Q: The target is a DnaJ domain-containing protein from Eubacteriales: MISDLKRKLRQLKKMEDQIRFFNSFISRNKQYIWDQYFSTKDIDDNSVKYNMKYLMELDRDKLKEVFEEYFIHVYYQLYKENGILTDSVYNIDLLTDLGLPPNADLESLKHKFRELAKLHHPDQGGDKDKFIDILNKYKILISDATERNSDN

The starting minibinder is: SEEEFYREYLRAYREGLRREREAEKRGPSASEFAYFDYRLELGRIFVRARKEAGLSLEELLEGRARAIRDA

Predicted complex (target, then binder):
Amino acid sequence: MISDLKRKLRQLKKMEDQIRFFNSFISRNKQYIWDQYFSTKDIDDNSVKYNMKYLMELDRDKLKEVFEEYFIHVYYQLYKENGILTDSVYNIDLLTDLGLPPNADLESLKHKFRELAKLHHPDQGGDKDKFIDILNKYKILISDATERNSDN
Amino acid sequence: SEEEFYREYLRAYREGLRREREAEKRGPSASEFAYFDYRLELGRIFVRARKEAGLSLEELLEGRARAIRDA
């Protein structure tokens, strides 16, 4: 169990290197998201967000959330380092839930919401609980976007 | 091509979701790493496309976002 976890965590770091740096051997300072999140040195390393002791105690849903958070930040960092992100930065987790890239702008959010609202609308046979969930996520994203685009 | 990357990524994403649902049926231990395994496969597809397809990073990220949205 612990040896399998170590192997998978090492695979994650290799994957981050490939995604962000293309296996570059240039001596530039590589700063991995992995190093903030995980450790394979000590089971209870307190310098990282999710040490192996913590990870071994998680159920499937929580473990999925951890790896989803990690990969979101890996791709966000790739966007940021390559100058693709706009001046507005929205909640990445909510953007991913809606199927939007980290660099989505306000008009893309509005367009995506209209599509999802139409698809899941109760009047068109959609699931009411999914519709409400989408509305709540949209309200959060729009509030953040409006505040960032405001002078005040 | 961008369309080929999108289709490959979408197919792999859908298969990953299917495998995750099946892993849930087999028990907690099997399901604990199902998300991990398919996220690694998705990463490999992304990296291969960036190396081999000649797509810009913006095209790859747009295609990935589109595939996630459509899955």
């Amino acid at each position: 169990m612990i040896s399998d976890l170590k192997r998978k965590l090492r695979q994650l770091k290799k994957m981050e290197d490939q995604i962000r740096f293309f296996n570059s051997f240039i001596s530039r300072n590589k700063q991995y998201i992995w190093d903030q999140y995980f450790s394979t040195k000590d089971i209870d390393d307190n310098s990282v967000k999710y040490n192996m002791k913590y990870l071994m105690e998680l159920d499937r849903d929580k473990l999925k959330e951890v790896f989803e958070e990690y990969f979101i930040h890996v791709y966000y960092q790739l966007y940021k380092e390559n100058g693709i992100l706009t001046d507005s930065v929205y909640n990445i987790d909510l953007l991913t839930d809606l199927g939007l890239p980290p660099n989505a702008d306000l008009e893309s959010l509005k367009h995506k919401f209209r599509e999802l609202a139409k698809l899941h609308h109760p009047d068109q046979g959609g699931d009411k609980d999914k519709f409400i969930d989408i509305l709540n996520k949209y309200k959060i994203l729009i509030s953040d976007a409006t505040e960032r685009n405001s002078d005040n | 091509s961008e369309e080929e990357f999108y289709r490959e990524y979408l197919r792999a994403y859908r298969e990953g979701l299917r495998r995750e649902r099946e892993a849930e049926k087999r028990g907690p231990s099997a399901s604990e790493f199902a998300y991990f395994d398919y996220r690694l496969e998705l990463g490999r597809i992304f990296v291969r496309a960036r190396k081999e397809a000649g797509l810009s990073l913006e095209e790859l990220l747009e295609g990935r976002a589109r595939a996630i949205r459509d899955a």

A: All structures and binding effects here are computed predictions, not laboratory measurements.

Q: Is the binder improved by swapping Phe36 to Leu and Leu61 to Arg?

A: It appears so: predicted binding improves greatly, and both swaps stay. In helix 2, Leu36 keeps the ring's contacts with target Lys8, Leu12 and Phe67 and adds Phe71. In helix 3, Arg61 retains target Tyr79 and also reaches Ile84, though binder Arg50 loses a hydrogen bond to the target backbone. Broader packing may explain the gain, but neither swap can be credited alone.

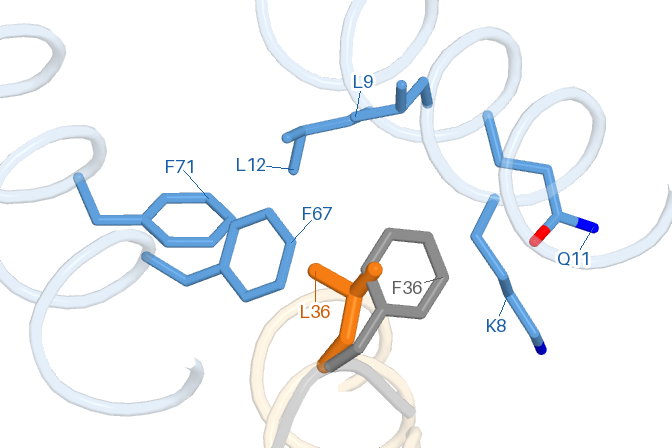
Phe36 to Leu, with the old side chain gray, the new one orange, and target residues including Lys8, Leu12, Phe67 and Phe71 blue. In every panel, a dashed line is a polar contact in that particular model; some don't hold up in repeat predictions, and the text doesn't count them.

Q: How would you characterise the effect of Arg61 to Glu?

A: Very unfavourable: modelled binding suffers badly. Glutamate hydrogen-bonds to target Tyr79 and Asn103, but the binder shifts, and its residues 61 and 57 both lose target Ile84. The new bonds seem not to repay the lost packing.

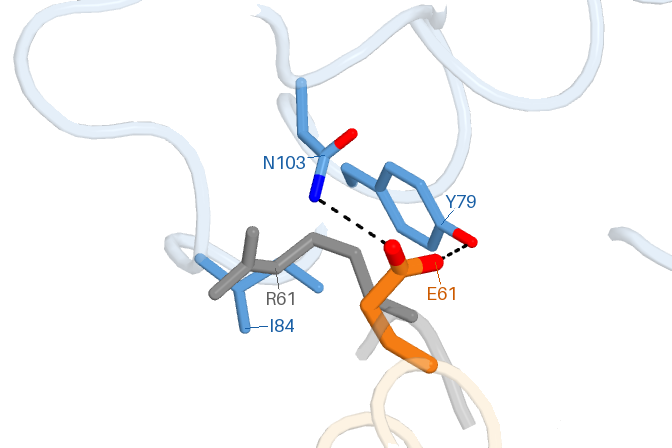
Arg61 to Glu beside target Tyr79, Ile84 and Asn103.

Q: How does Arg61 to Met compare with the best design so far?

A: It is predicted to underperform by a wide margin. The variant has no reliable placement, so its contacts are unknown. A flexible, greasy chain apparently cannot replace arginine against target Tyr79 and Ile84.

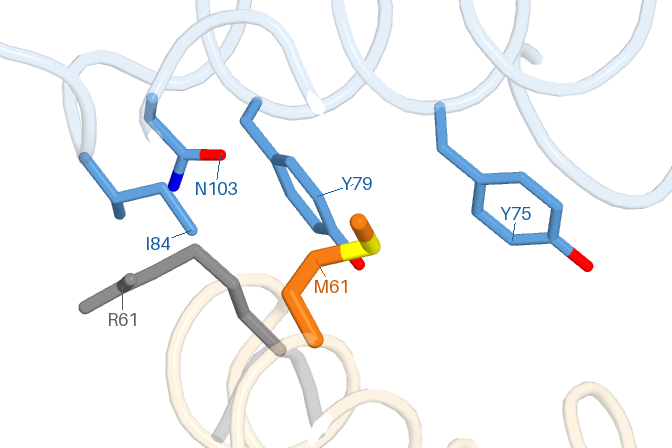
Arg61 to Met, overlaid on the earlier pose, near target Tyr79 and Ile84.

Q: I need to at least match the best design so far. Does Arg61 to Tyr with Arg64 to Met clear that bar?

A: No, it is expected to fall far short. Helix 3 gives up the arginines lying against target Tyr79, Ile84 and Tyr75, and no trustworthy complex emerges. This step does not isolate the cost at position 64.

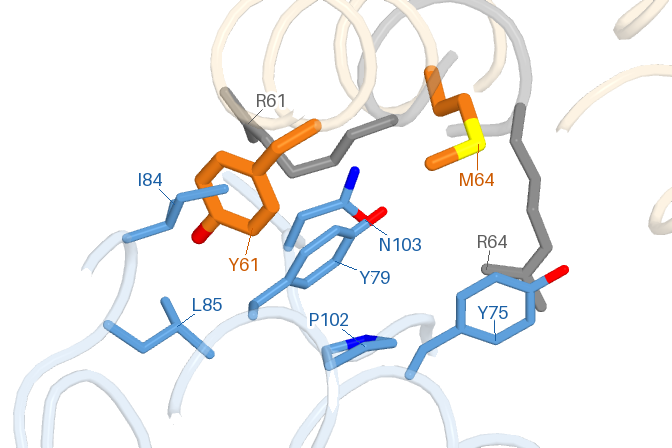
Arg61 to Tyr and Arg64 to Met near target Tyr75, Tyr79 and Ile84.

Q: Is binding better after Phe46 to Leu and Arg64 to Lys, or not?

A: It is predicted to be much worse. Binder Phe46, in helix 2, normally covers target Tyr75 and Leu78, while Arg64 also meets Tyr75. Smaller side chains may cover that patch poorly, but the docking is uncertain and either swap could be responsible.

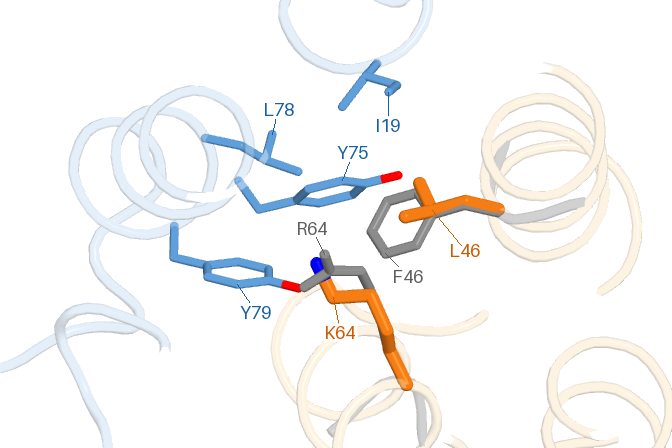
Phe46 to Leu and Arg64 to Lys, overlaid on the earlier pose, near target Tyr75 and Leu78.

Q: Do Glu32 to His and Arg69 to Leu improve the binder?

A: It appears not; predicted binding hardly changes, so neither stays. In helix 2, Glu32 only grazes target Met1 and Leu63, whereas histidine rests against Arg60 and Leu63. Contacts elsewhere may cancel out: binder Ala23 gains a backbone hydrogen bond to target Arg60, for instance, while binder Ser31 loses its bond there. Position 69 makes no lasting contact either way.

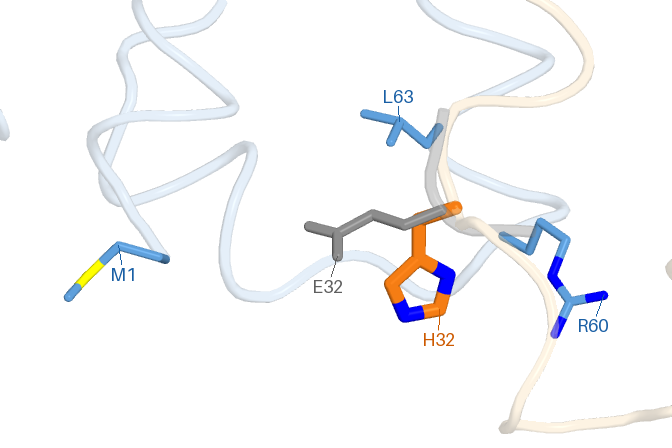
Glu32 to His beside target Met1, Arg60 and Leu63.

Q: What is the effect of Tyr35 to Asn?

A: Strongly unfavourable, by prediction. This helix 2 tyrosine spans target Lys64, Phe67 and Glu68. The variant cannot be placed with confidence, plausibly because a small polar amide cannot supply the ring's broad surface.

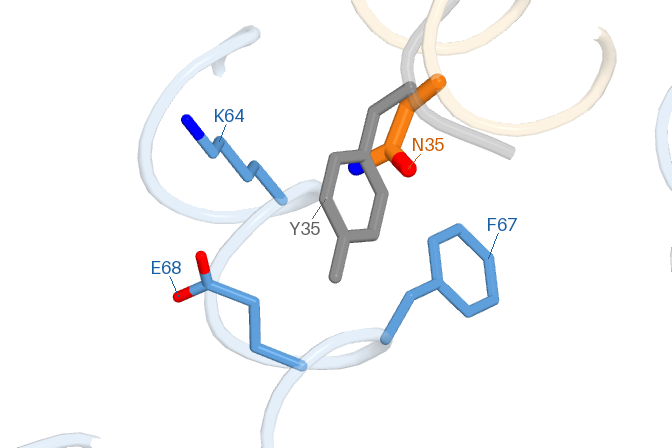
Tyr35 to Asn, overlaid on the earlier pose, near target Lys64, Phe67 and Glu68.

Q: How does Lys51 to Val measure up against the best design so far?

A: It probably underperforms heavily, with no dependable complex predicted. Lys51, in helix 2, leans on target Phe22. Lysine's long hydrocarbon stem can pack against a ring, and valine may lack the reach.

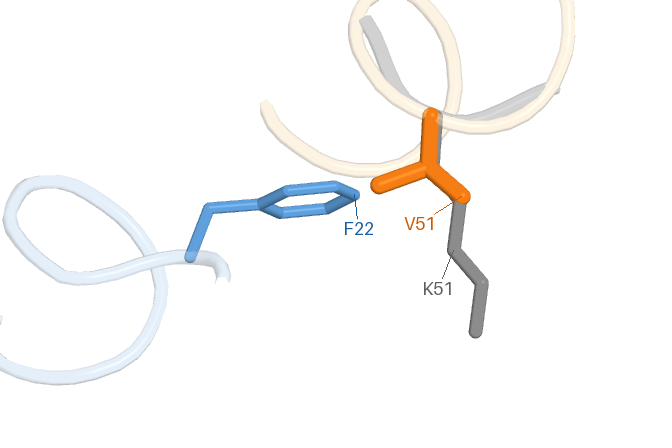
Lys51 to Val, overlaid on the earlier pose, near target Phe22.

Q: Is the Arg39 to Gln variant at least as good as the best design so far?

A: Yes, it roughly matches it in predicted binding, though it is not adopted. Both side chains pack from helix 2 against target Phe71, suggesting that the positive charge is dispensable here.

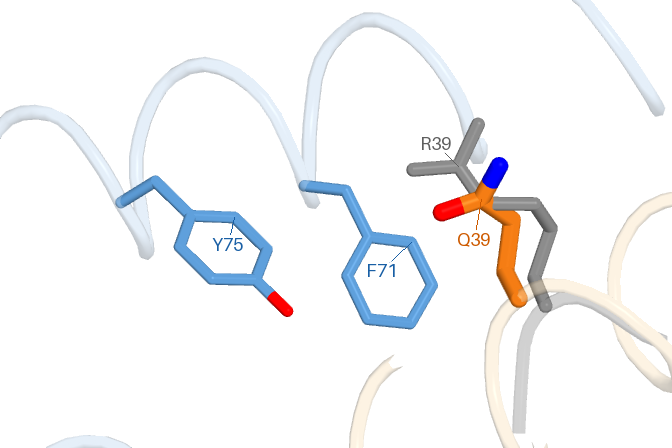
Arg39 to Gln beside target Phe71 and Tyr75.

Q: Is binding better after Tyr38 to Gly?

A: Better, yes, in the prediction, and the swap is carried forward. Neither residue at this helix 2 position steadily touches the target, so the contacts do not explain the gain.

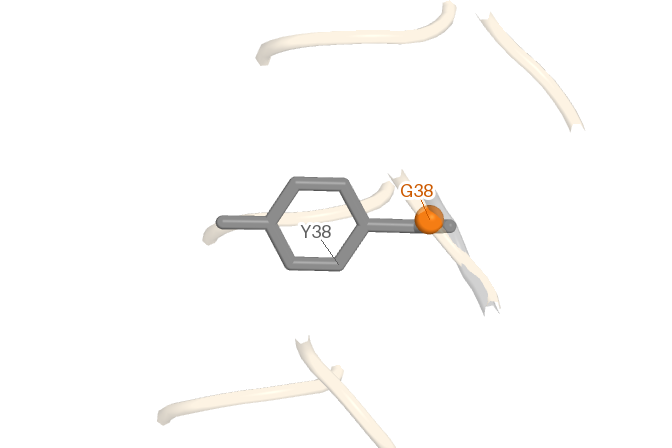
Tyr38 to Gly, with no target residue close enough to draw.

Q: Does Arg50 to Lys improve on that design?

A: It appears not; computed binding worsens sharply. Arg50, in helix 2, lies against target Phe22, whereas lysine holds no steady contact and the binder shifts. The charge is unchanged, so arginine's length or flat guanidinium group probably matters.

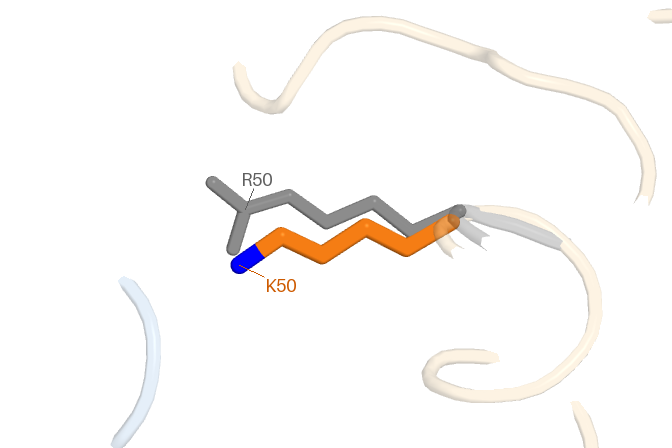
Arg50 to Lys, with the old binder overlaid on the new pose and no target residue close enough to draw.

Q: How would you characterise Glu20 to Asp with Arg69 to Ala?

A: Neutral: predicted binding is about the same, and neither is kept. In helix 1, Asp20 preserves glutamate's salt bridge to target Lys64 and adds one to Arg60, while binder position 69 still makes no steady contact. The extra bridge may bring little because pairing charges means stripping water from them.

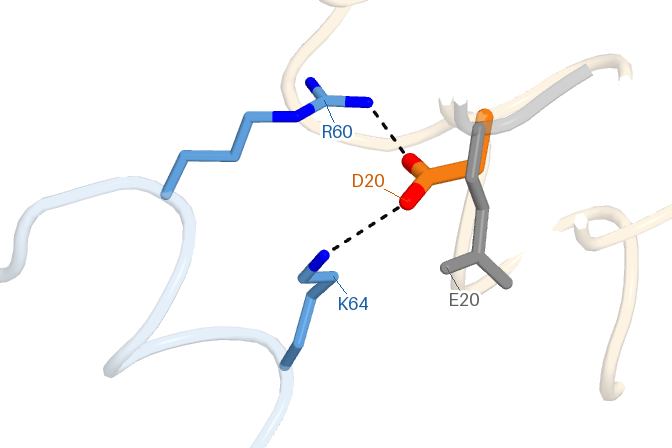
Glu20 to Asp beside target Arg60 and Lys64.

Q: How do Arg50 to His and Glu58 to Val compare with the best design so far?

A: The pair is expected to do far worse, and its binding geometry is unresolved. Binder Arg50 normally meets target Phe22, while Glu58, in helix 3, just brushes Ile84. Losing arginine could explain this, as with lysine earlier, but valine may contribute.

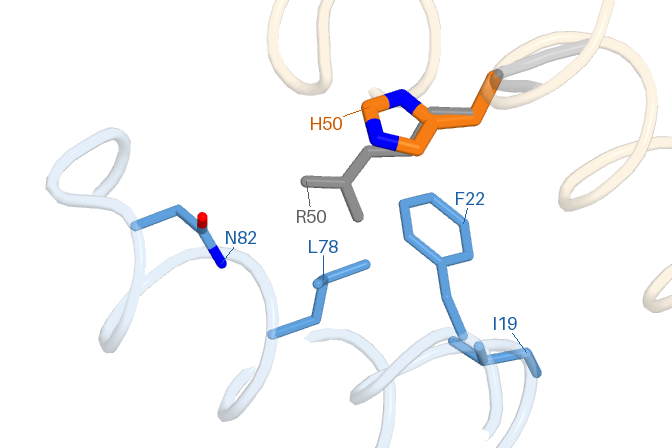
Arg50 to His, overlaid on the earlier pose, near target Ile19, Phe22, Leu78 and Asn82.

Q: Does Arg39 to Asp with Leu40 to Arg at least equal the best design so far?

A: No, its predicted binding falls far short, with no clear docking. Binder Arg39 normally rests on target Phe71, and neighbouring Leu40 on Gln11, Leu12 and Met15. Putting charge into leucine's largely nonpolar site could be costly, as could shortening residue 39.

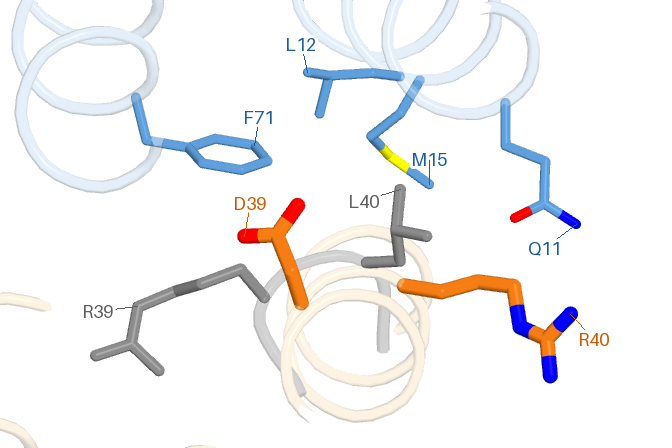
Arg39 to Asp and Leu40 to Arg, overlaid on the earlier pose, near target Gln11, Leu12, Met15 and Phe71.

Q: With Gly38 now in the binder, is binding better after Arg61 to Glu?

A: No, it is again predicted to be worse, though less severely. Glutamate hydrogen-bonds to target Tyr79 but loses Ile84, which binder Glu58 picks up, and binder Lys51 leaves target Phe22. Together, the swaps at 61 suggest a preference for both length and positive charge.

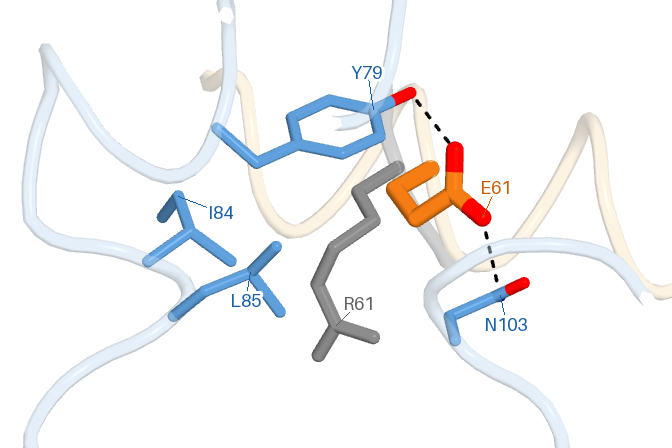
Arg61 to Glu beside target Tyr79, Ile84, Leu85 and Asn103.

Q: Is the binder improved by Ser31 to Met and Tyr35 to Ile?

A: It appears not; modelled binding drops steeply, leaving no credible arrangement. Helix 2 loses both the hydroxyl that bonds to target Arg60 and the ring covering target Lys64, Phe67 and Glu68. That fits a need for tyrosine at 35, although this step cannot separate the losses.

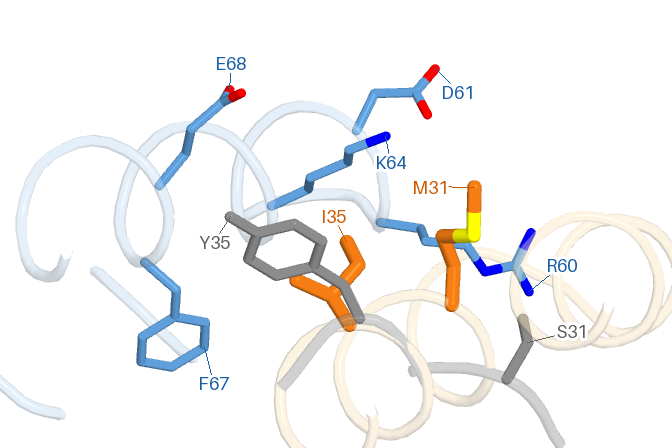
Ser31 to Met and Tyr35 to Ile, overlaid on the earlier pose, near target Arg60, Lys64, Phe67 and Glu68.

Q: What effect do Lys51 to Phe and Glu58 to Trp have?

A: A very unfavourable one on predicted binding. The original lysine sits against target Phe22, and the glutamate skims Ile84. Bulky rings may fit poorly there, but without a reliable structure that remains a guess.

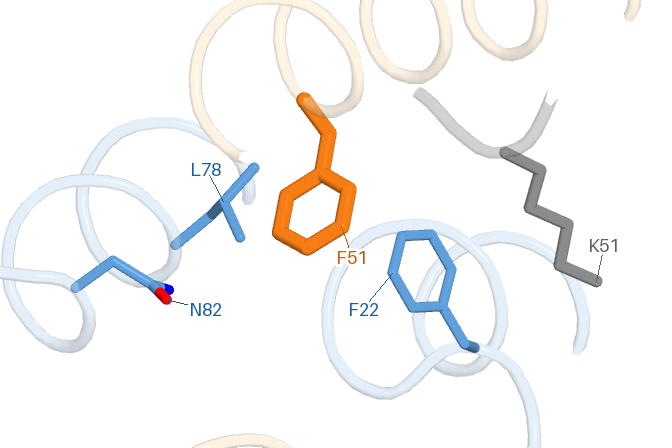
Lys51 to Phe, overlaid on the earlier pose, near target Phe22, Leu78 and Asn82.

Q: How does Glu32 to Leu fare against the best design so far?

A: It is predicted to outperform it, and the swap stays. Where glutamate made only glancing contact, leucine settles against target Leu63 and Phe67. Binder Glu24 also gains a salt bridge to target Arg60 and escapes the like charge of Asp61. Since histidine brought no gain in its paired swap, nonpolar packing may matter more than simply removing the charge.

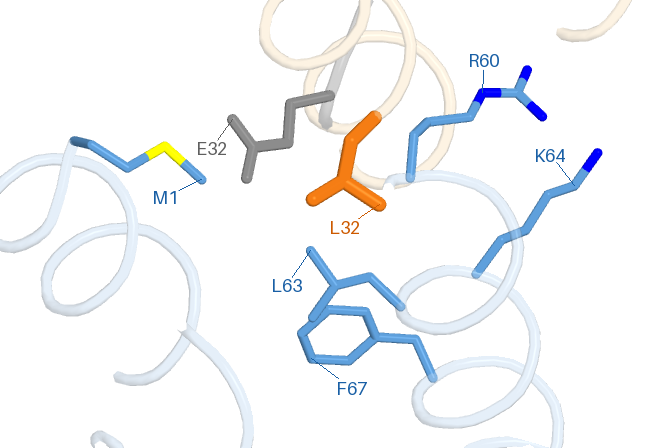
Glu32 to Leu beside target Arg60, Leu63 and Phe67.

Q: Which design is best overall?

A: The one combining Phe36 to Leu, Leu61 to Arg, Tyr38 to Gly and Glu32 to Leu. Its interface is confidently modelled, and its predicted binding is far better than the starting design's.

Its sequence is: SEEEFYREYLRAYREGLRREREAEKRGPSASLFAYLDGRLELGRIFVRARKEAGLSLEELREGRARAIRDA

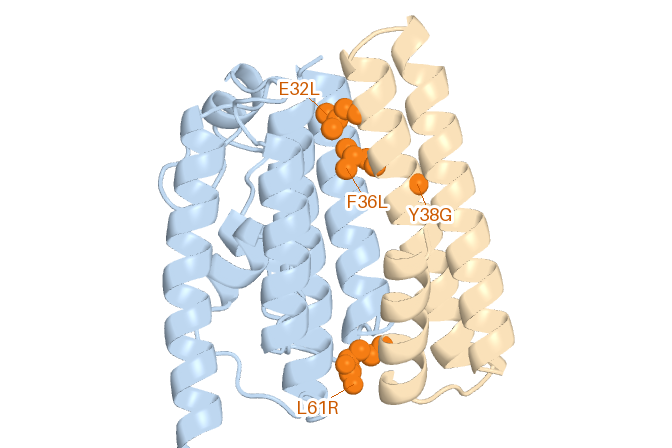
The final complex, with the target pale blue, the binder pale orange and side chains that differ from the start as orange spheres.

Q: What does this target want from a binder?

A: The predictions favour a largely nonpolar face on helix 2: Leu32 against target Leu63 and Phe67, Leu36 against Phe67 and Phe71, and aromatic Tyr35 against Lys64, Glu68 and Phe71. Binder Leu40 and Phe46 extend that face to target Met15 and Tyr75, although evidence for positions 36, 40 and 46 comes only from paired swaps.

They also favour long, basic side chains against the target's rings: binder Arg50 and Lys51 on Phe22, Arg61 on Tyr79 and nearby Ile84, and, less certainly, Arg64 on Tyr75. The binder's acidic Glu20, Glu24 and Asp37 pair with target Lys64, Arg60 and Lys8, respectively.

They argue against shrinking binder residues 35 or 51, replacing Arg50 even with lysine, putting glutamate or methionine at 61, or trading packing for extra hydrogen bonds.